The target was a bacterial DUF4258 domain-containing protein.

Target sequence: MSPLSESGRPQSPFLSTEYFREIRERADRVRITDRWILLALQRPVAESVQQDGRIKRWVYIPEERRYLRVILLADGITVHNAFFDRRFRP

Starting nanobody, numbered sequentially along its chain: QVQLVESGGGLVQAGGSLTLSCVASGRTSSILLMGWFRQAPGKEREFVAAILLSVGLTNYADSVKGRFTISRDDAKNTVYLQMNSLKPEETAVYYCAAVTDGGESLLDLKADYWGQGTQVTVSS

In silico complex, binder last:
Amino acid sequence: MSPLSESGRPQSPFLSTEYFREIRERADRVRITDRWILLALQRPVAESVQQDGRIKRWVYIPEERRYLRVILLADGITVHNAFFDRRFRP
Amino acid sequence: QVQLVESGGGLVQAGGSLTLSCVASGRTSSILLMGWFRQAPGKEREFVAAILLSVGLTNYADSVKGRFTISRDDAKNTVYLQMNSLKPEETAVYYCAAVTDGGESLLDLKADYWGQGTQVTVSS
């Protein structure tokens, strides 16, 4: 288990926005692991660019039988959001 | 503290190739991401390429995609930038940068550590 940061939050193996670090505590988001987010960063099944330049990536999570959507900033690296996307069709 | 030392800059003809190196020392285990930025005379520093050290994910500025490759050698705490098909407008000082925990975006040029830079000059 990695040591906690000075703010008391676990350190992540990726860059993320402060917004994302805050919303990860929501009941519908708290079970989304760093491992699943890294999978979306490494091996997405789909990617598209939003009008604001942010990037959507999708990955299938077998343990949940659902697709995870990860939202990156325009830099293609910084995680801004992650949630299960019931409407995504591969 | 983290120290970054670039090397490999020099003079090269347009269409040529060059490899830059950046050696990290100090508390290197705290680094999440390493990258390259460049600054041409009279211009703002701009992002070139980055590698997320946890999984090797890379990202490139649109202007260099397909011509530049960032890579790493974890045993040597070294990151490389292979630059192919160089253009005169890529003449700049190239800086190595490192981001530790707490960074939000490379778009804001908010790296925690910077090297001194290495000059790349591409002649026509």

All structures and binding outcomes here were computed, not measured.

## Candidate 1

The first replacement was Leu52→Pro in the binder's CDR2, where leucine rested against target Phe14. Predicted binding was about the same, so the starting design remained the parent, the best design so far. The nanobody took a different pose, with proline only grazing target Gln42, so the tie said little about proline's fit at the original site.

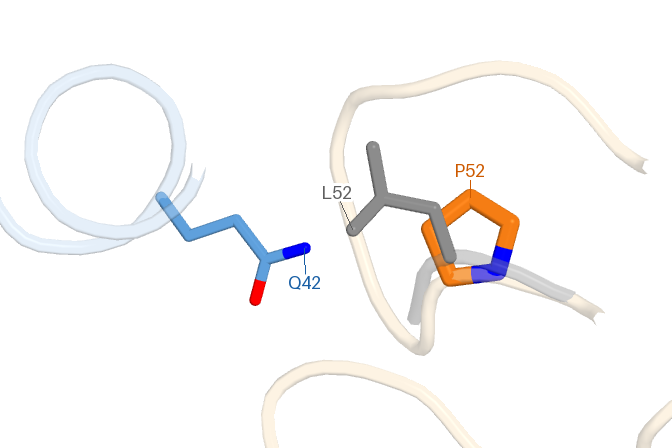
Leu52→Pro near target Gln42, with the old binder laid onto the new pose (old side chain gray, new orange, target blue). Dashes in these pictures mark polar contacts in a single prediction; only those that persist from model to model count as bonds in the text.

## Candidate 2

In CDR1, Leu32→Gln changed a residue lying against target Pro13. The score hardly moved, and the parent stayed. Glutamine hydrogen-bonded to the target's Ser12 backbone and met its Leu15. Losses elsewhere, including binder Glu104's salt bridge to target Arg21, may have offset those gains.

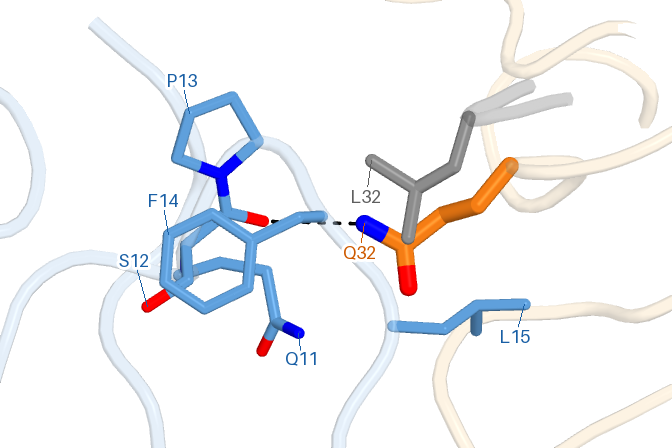
Leu32→Gln beside target residues Gln11 through Leu15.

## Candidate 3

Over in CDR3, Leu107→Trp enlarged a side chain touching target Ala74 and Asp75. This was a far poorer predicted binder. No reliable pose emerged, perhaps because the indole needed more room than that loop allowed.

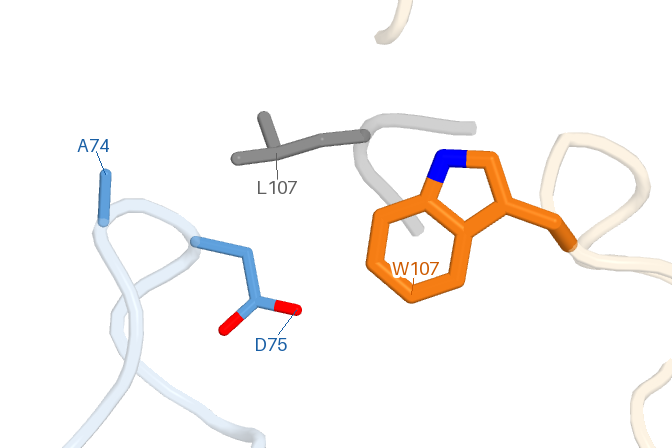
Leu107→Trp laid onto the parent's pose, near target Ala74 and Asp75.

## Candidate 4

Next came Leu52→Ala with Asn59→Asp. The leucine contacted target Phe14, while the asparagine touched target Ile77 and hydrogen-bonded to the target's Asp75 backbone. The pair was computed to be strongly unfavorable, and the nanobody could not be placed with confidence. Either lost hydrophobic bulk or a negative charge beside target Asp75 could have been responsible.

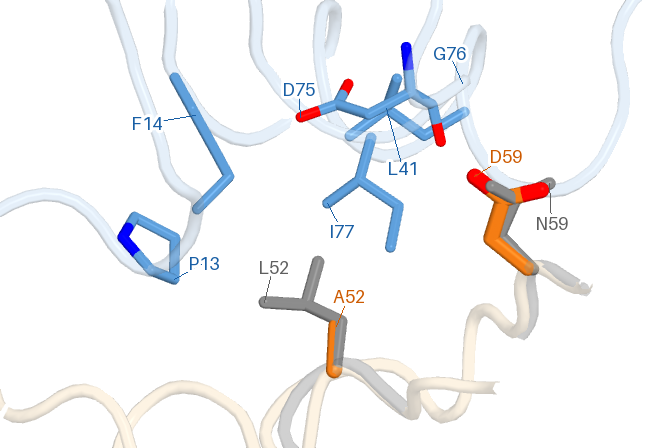
Leu52→Ala and Asn59→Asp laid onto the parent's pose, near target Phe14, Asp75 and Ile77.

## Candidate 5

This candidate combined Leu52→Trp, Gly103→His and Leu106→Tyr. On the target, the old residues respectively met Phe14, brushed Leu15, Ser16 and Arg21, and made a backbone hydrogen bond to Asp75. It was predicted to bind far worse. Its pose was uncertain, and three larger side chains may have crowded the interface.

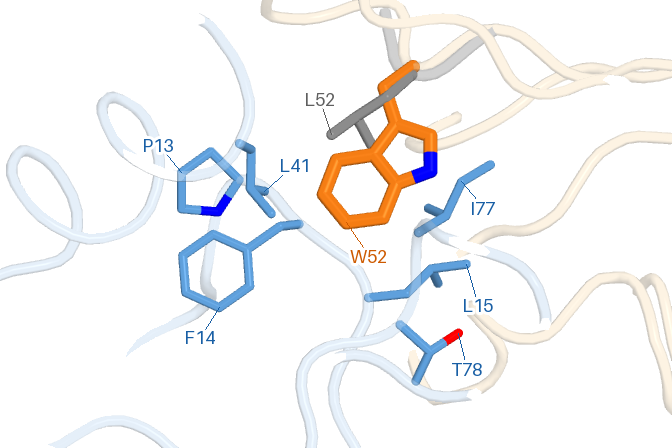
Leu52→Trp laid onto the parent's pose, near target Phe14, Leu41 and Ile77.

## Candidate 6

Leu33→Ala shortened a CDR1 residue against target Leu15 and Ile77, while Asp101→Glu lengthened a CDR3 residue against target Gln11. The result was a better predicted binder and became the parent.

Alanine kept target Leu15, and glutamate kept target Gln11. Binder Phe47 and Ala50 gained contacts with target Asp75 and Ile77, respectively, although the salt bridge to target Arg21 disappeared. The interface may have settled more snugly, but neither replacement could take the credit alone.

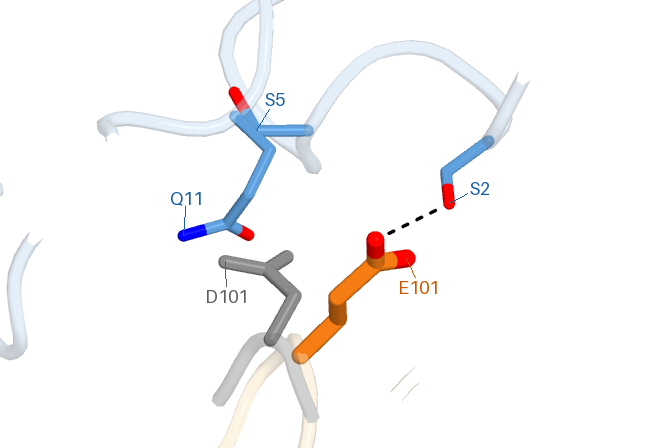
Asp101→Glu with target Ser2, Ser5 and Gln11.

## Candidate 7

Glu101→Tyr and Glu104→Arg removed two acids from CDR3. The first touched target Gln11; the second lay against target Thr17 and Glu18, hydrogen-bonding to the latter's backbone. By the score, this candidate was inferior. Tyrosine spread across target Pro3, Gln11 and Ser12, but arginine made only glancing contacts. Binder Ala50 and Leu52 also let go of target Ile77, and these losses possibly outweighed the gains.

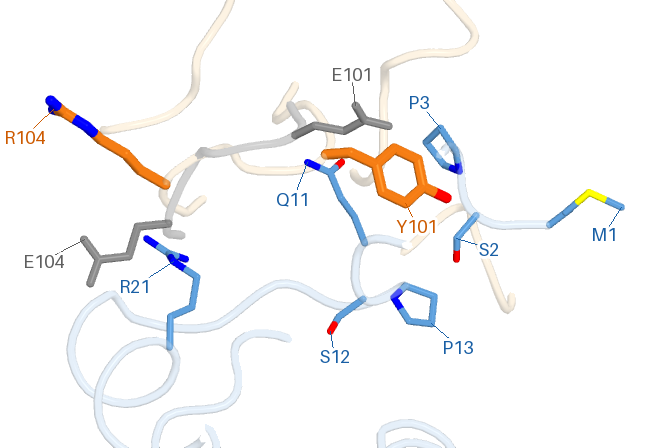
Glu101→Tyr and Glu104→Arg with target Pro3, Gln11, Ser12 and Arg21.

## Candidate 8

Leu106→Tyr was paired with Tyr113→His, both in CDR3. The leucine only skimmed target Leu15, Asp75 and Ile77, and the old tyrosine had no consistent partner. The pair was predicted to bind much worse. The new tyrosine met target Thr17, while histidine found no lasting contact. Hydrogen bonds to target Ala74 and Arg21 vanished, suggesting a disturbed fit.

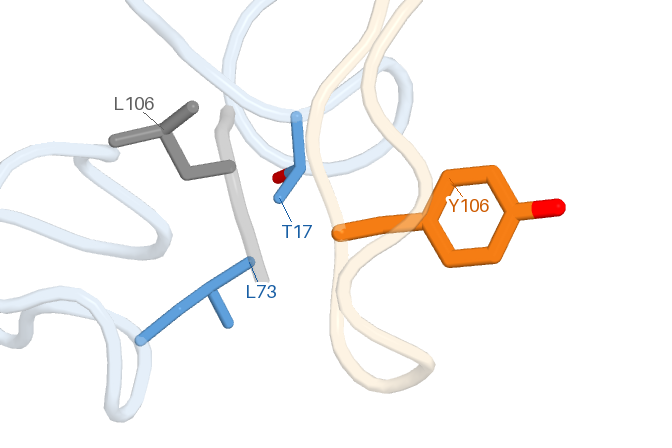
Leu106→Tyr near target Thr17 and Leu73, with the old binder laid onto the new pose.

## Candidate 9

Here Leu32→Ile and Glu101→Asp accompanied Leu106→Tyr. Binder Leu32 touched target Gln11 and Leu15, the glutamate also met Gln11, and binder Leu106 was loosely engaged. The combination was computed to be highly unfavorable. In a shifted pose, isoleucine met target Phe14 and tyrosine met target Asp75, while aspartate merely brushed target Ser5 and Glu6. Losing the hold on target Gln11 may have contributed.

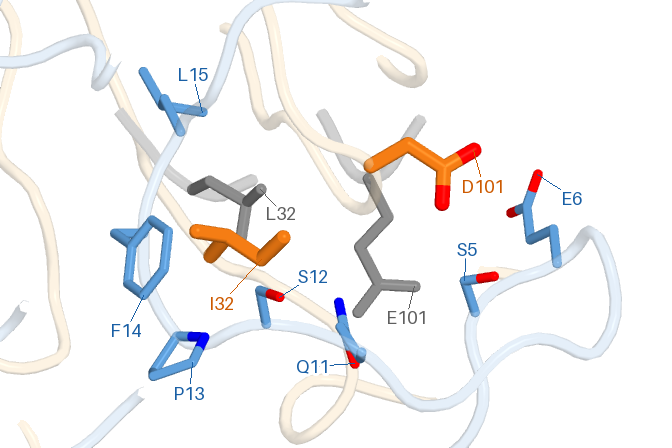
Leu32→Ile and Glu101→Asp with target Ser5, Glu6, Gln11 and Phe14.

## Candidate 10

Ala33→Leu restored the original residue beside target Leu15. With it came Glu104→Arg, at the contact with target Thr17 and Glu18, and Tyr113→His, at a position without a steady partner. This candidate was superior by the score, and all three replacements were carried forward.

Leucine again bridged target Leu15 and Ile77, and arginine only grazed that Leu15. Histidine hydrogen-bonded to target Glu6, while binder Arg27 and Ser30 reached target Glu6 and Ser5, respectively. Engaging this N-terminal loop plausibly helped, though both arginine and histidine had appeared in losing combinations.

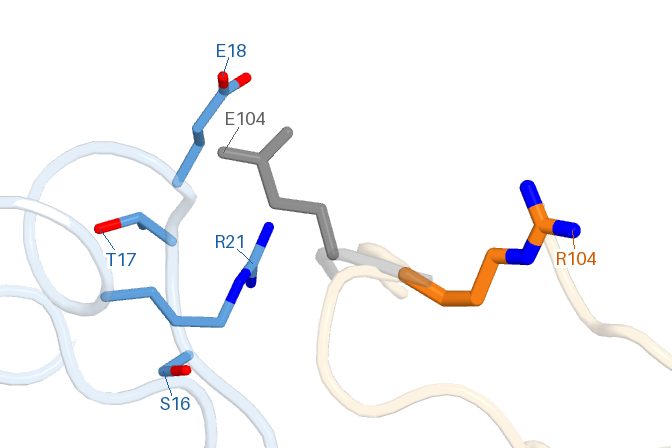
Glu104→Arg with target Ser16, Thr17, Glu18 and Arg21.

## Candidate 11

Leu106→Tyr now came alone, where leucine lightly touched target Asp75 and Ile77. The candidate was predicted to bind better and became the parent.

Tyrosine lay against target Leu15 and Asp75 and hydrogen-bonded to the latter. Binder Leu52 regained target Ile77, although binder Asn59 lost its bond to the target's Asp75 backbone. A ring tipped with a hydroxyl seemed suited to this partly hydrophobic, partly acidic spot. Its three earlier appearances, all in losing combinations, suggested that the benefit depended on the surrounding sequence.

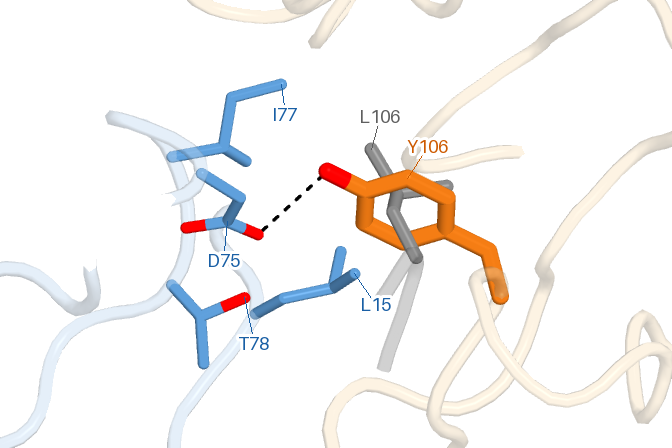
Leu106→Tyr with target Leu15, Asp75, Ile77 and Thr78.

## Candidate 12

Three leucines changed together: Leu32→Lys, Leu33→Val and Leu57→Arg. On the target, the first covered Gln11, Pro13 and Leu15, the second Leu15 and Ile77, and the third Leu41 and Ile77. A far poorer predicted binder resulted, with no dependable pose. Burying charges against this hydrophobic surface was probably costly.

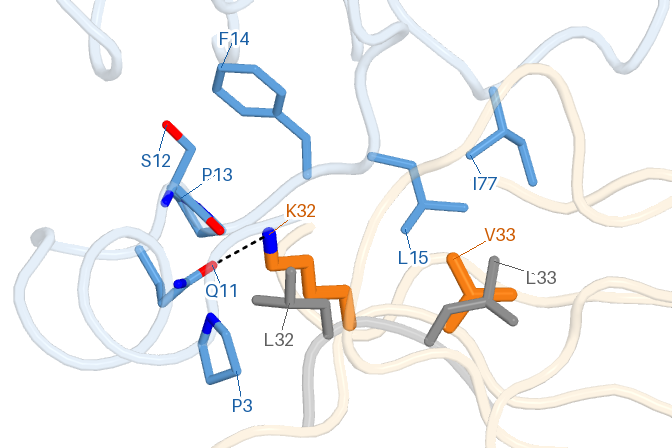
Leu32→Lys and Leu33→Val with target Gln11, Pro13, Leu15 and Ile77.

## Candidate 13

Leu32→Ser shrank the first of those leucines, and Thr100→Tyr enlarged a CDR3 residue that touched target Glu6 and bonded through its backbone to target Gln11. The score ranked this candidate far inferior. Serine retained only target Leu15, tyrosine made faint contacts, and binder Arg27 and Ser30 lost contacts with the target's N-terminal loop. Either replacement might have loosened that region.

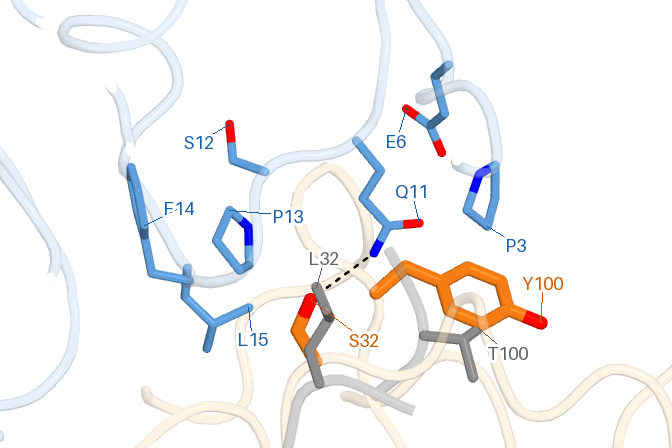
Leu32→Ser and Thr100→Tyr with target Glu6, Gln11, Pro13 and Leu15.

## Candidate 14

What about Leu52→Phe alone, where leucine nestled against target Phe14 and Ile77? It was computed to be strongly unfavorable, and no convincing pose was found. Hydrophobicity was apparently not enough, and the rigid ring may have been too broad.

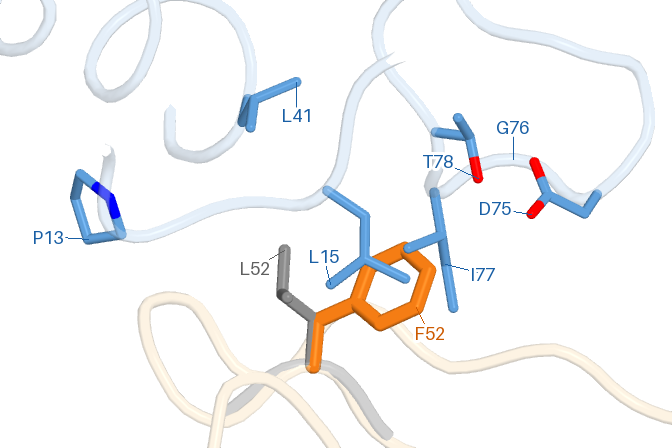
Leu52→Phe laid onto the parent's pose, near target Pro13, Leu15, Leu41 and Ile77.

## Candidate 15

Leu52→Met changed the same site, alongside Thr58→His and Leu107→Tyr. Binder Thr58 brushed target Asp75 and Ile77, and binder Leu107 brushed that same aspartate. This candidate was predicted to bind far worse.

Methionine kept both of leucine's partners, histidine stayed peripheral, and tyrosine settled against target Asp75. These local contacts did not explain the drop, though contacts lost with target Ser5 and Glu6 might have mattered.

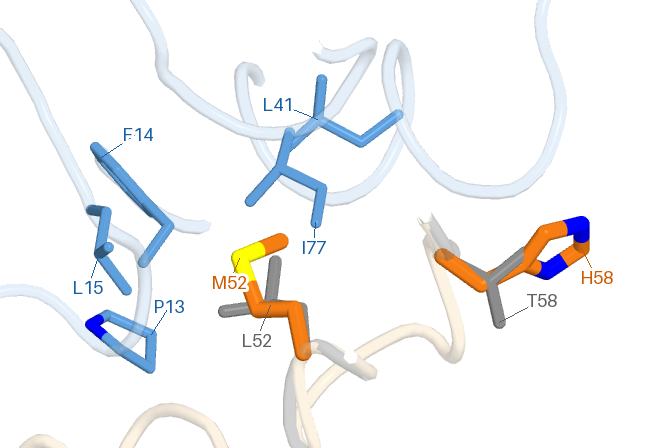
Leu52→Met and Thr58→His with target Phe14, Leu41 and Ile77.

## Candidate 16

Ser30→His, Leu57→Arg and Arg104→Phe spanned all three CDRs. On the target, serine contacted Ser5 and Glu6, leucine covered Leu41 and Ile77, and arginine skimmed Leu15. This was a much poorer predicted binder, lacking a trustworthy pose. As in candidate 12, arginine at binder position 57 may have suited its hydrophobic neighbors poorly, but it was never tested alone.

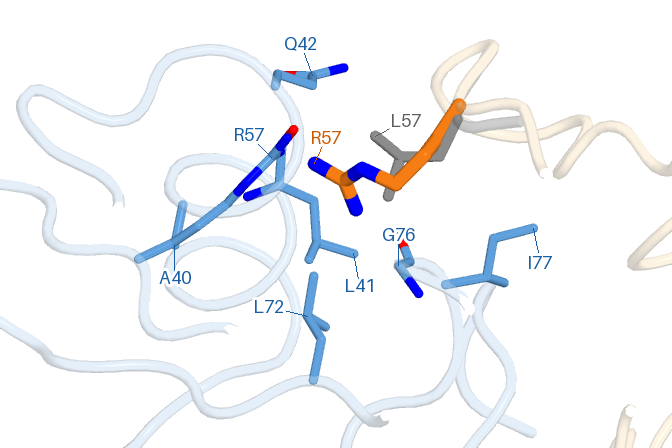
Leu57→Arg laid onto the parent's pose, near target Leu41, Gln42, Arg57 and Ile77.

## Candidate 17

Ser30→Asp came with Gly103→Asn and Leu107→Tyr. Serine sat against target Ser5 and Glu6, while glycine grazed target Ser16 and Arg21, and leucine grazed target Asp75. The set was computed to be unfavorable. Tyrosine rested on target Asp75 and asparagine remained marginal, but the new aspartate only brushed target Gln11. Binder Arg27 also lost target Glu6, whose charge may have repelled the aspartate.

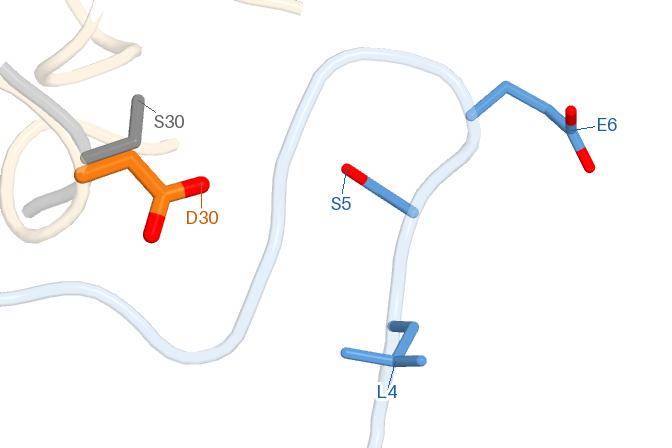
Ser30→Asp with target Leu4, Ser5 and Glu6.

## What the predictions favored

Candidate 11 was the best overall, carrying Asp101→Glu, Glu104→Arg, Leu106→Tyr and Tyr113→His. It was a far better predicted binder than the starting design, with a confidently modelled interface.

Final sequence: QVQLVESGGGLVQAGGSLTLSCVASGRTSSILLMGWFRQAPGKEREFVAAILLSVGLTNYADSVKGRFTISRDDAKNTVYLQMNSLKPEETAVYYCAAVTEGGRSYLDLKADHWGQGTQVTVSS

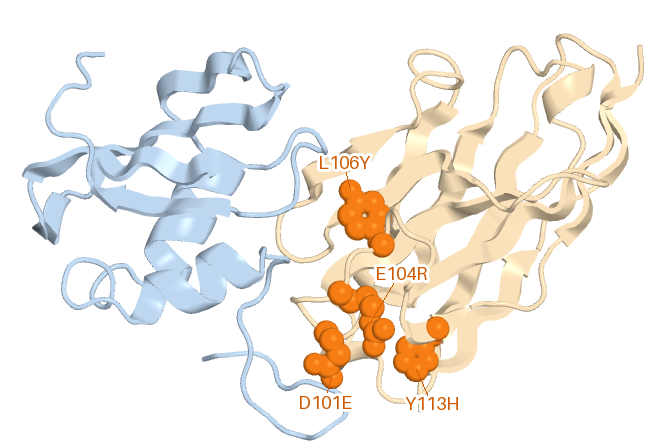
The final complex, with the target pale blue, the binder pale orange and side chains differing from the start as orange spheres.

The predictions favored a hydrophobic center, with binder leucines 32, 33, 52 and 57 covering target Pro13, Phe14, Leu15, Leu41 and Ile77, although alanine was tolerated at 33. Around it, binder Ser54, Thr100 and Gly102 made backbone-mediated hydrogen bonds along the target's Gln11 to Ser16 loop. The acidic edges favored hydrogen-bond donors: binder Tyr106 at target Asp75, with neutral binder Asn59 alongside, and binder Arg27 and His113 at target Glu6, beside the binder's small Ser30.

The clearest things to avoid in the binder were phenylalanine at 52 and tryptophan at 107, each tested alone. With less certainty, because they came in combinations, the predictions also disfavored positive charges at 32 and 57 and acids at 30 and 59.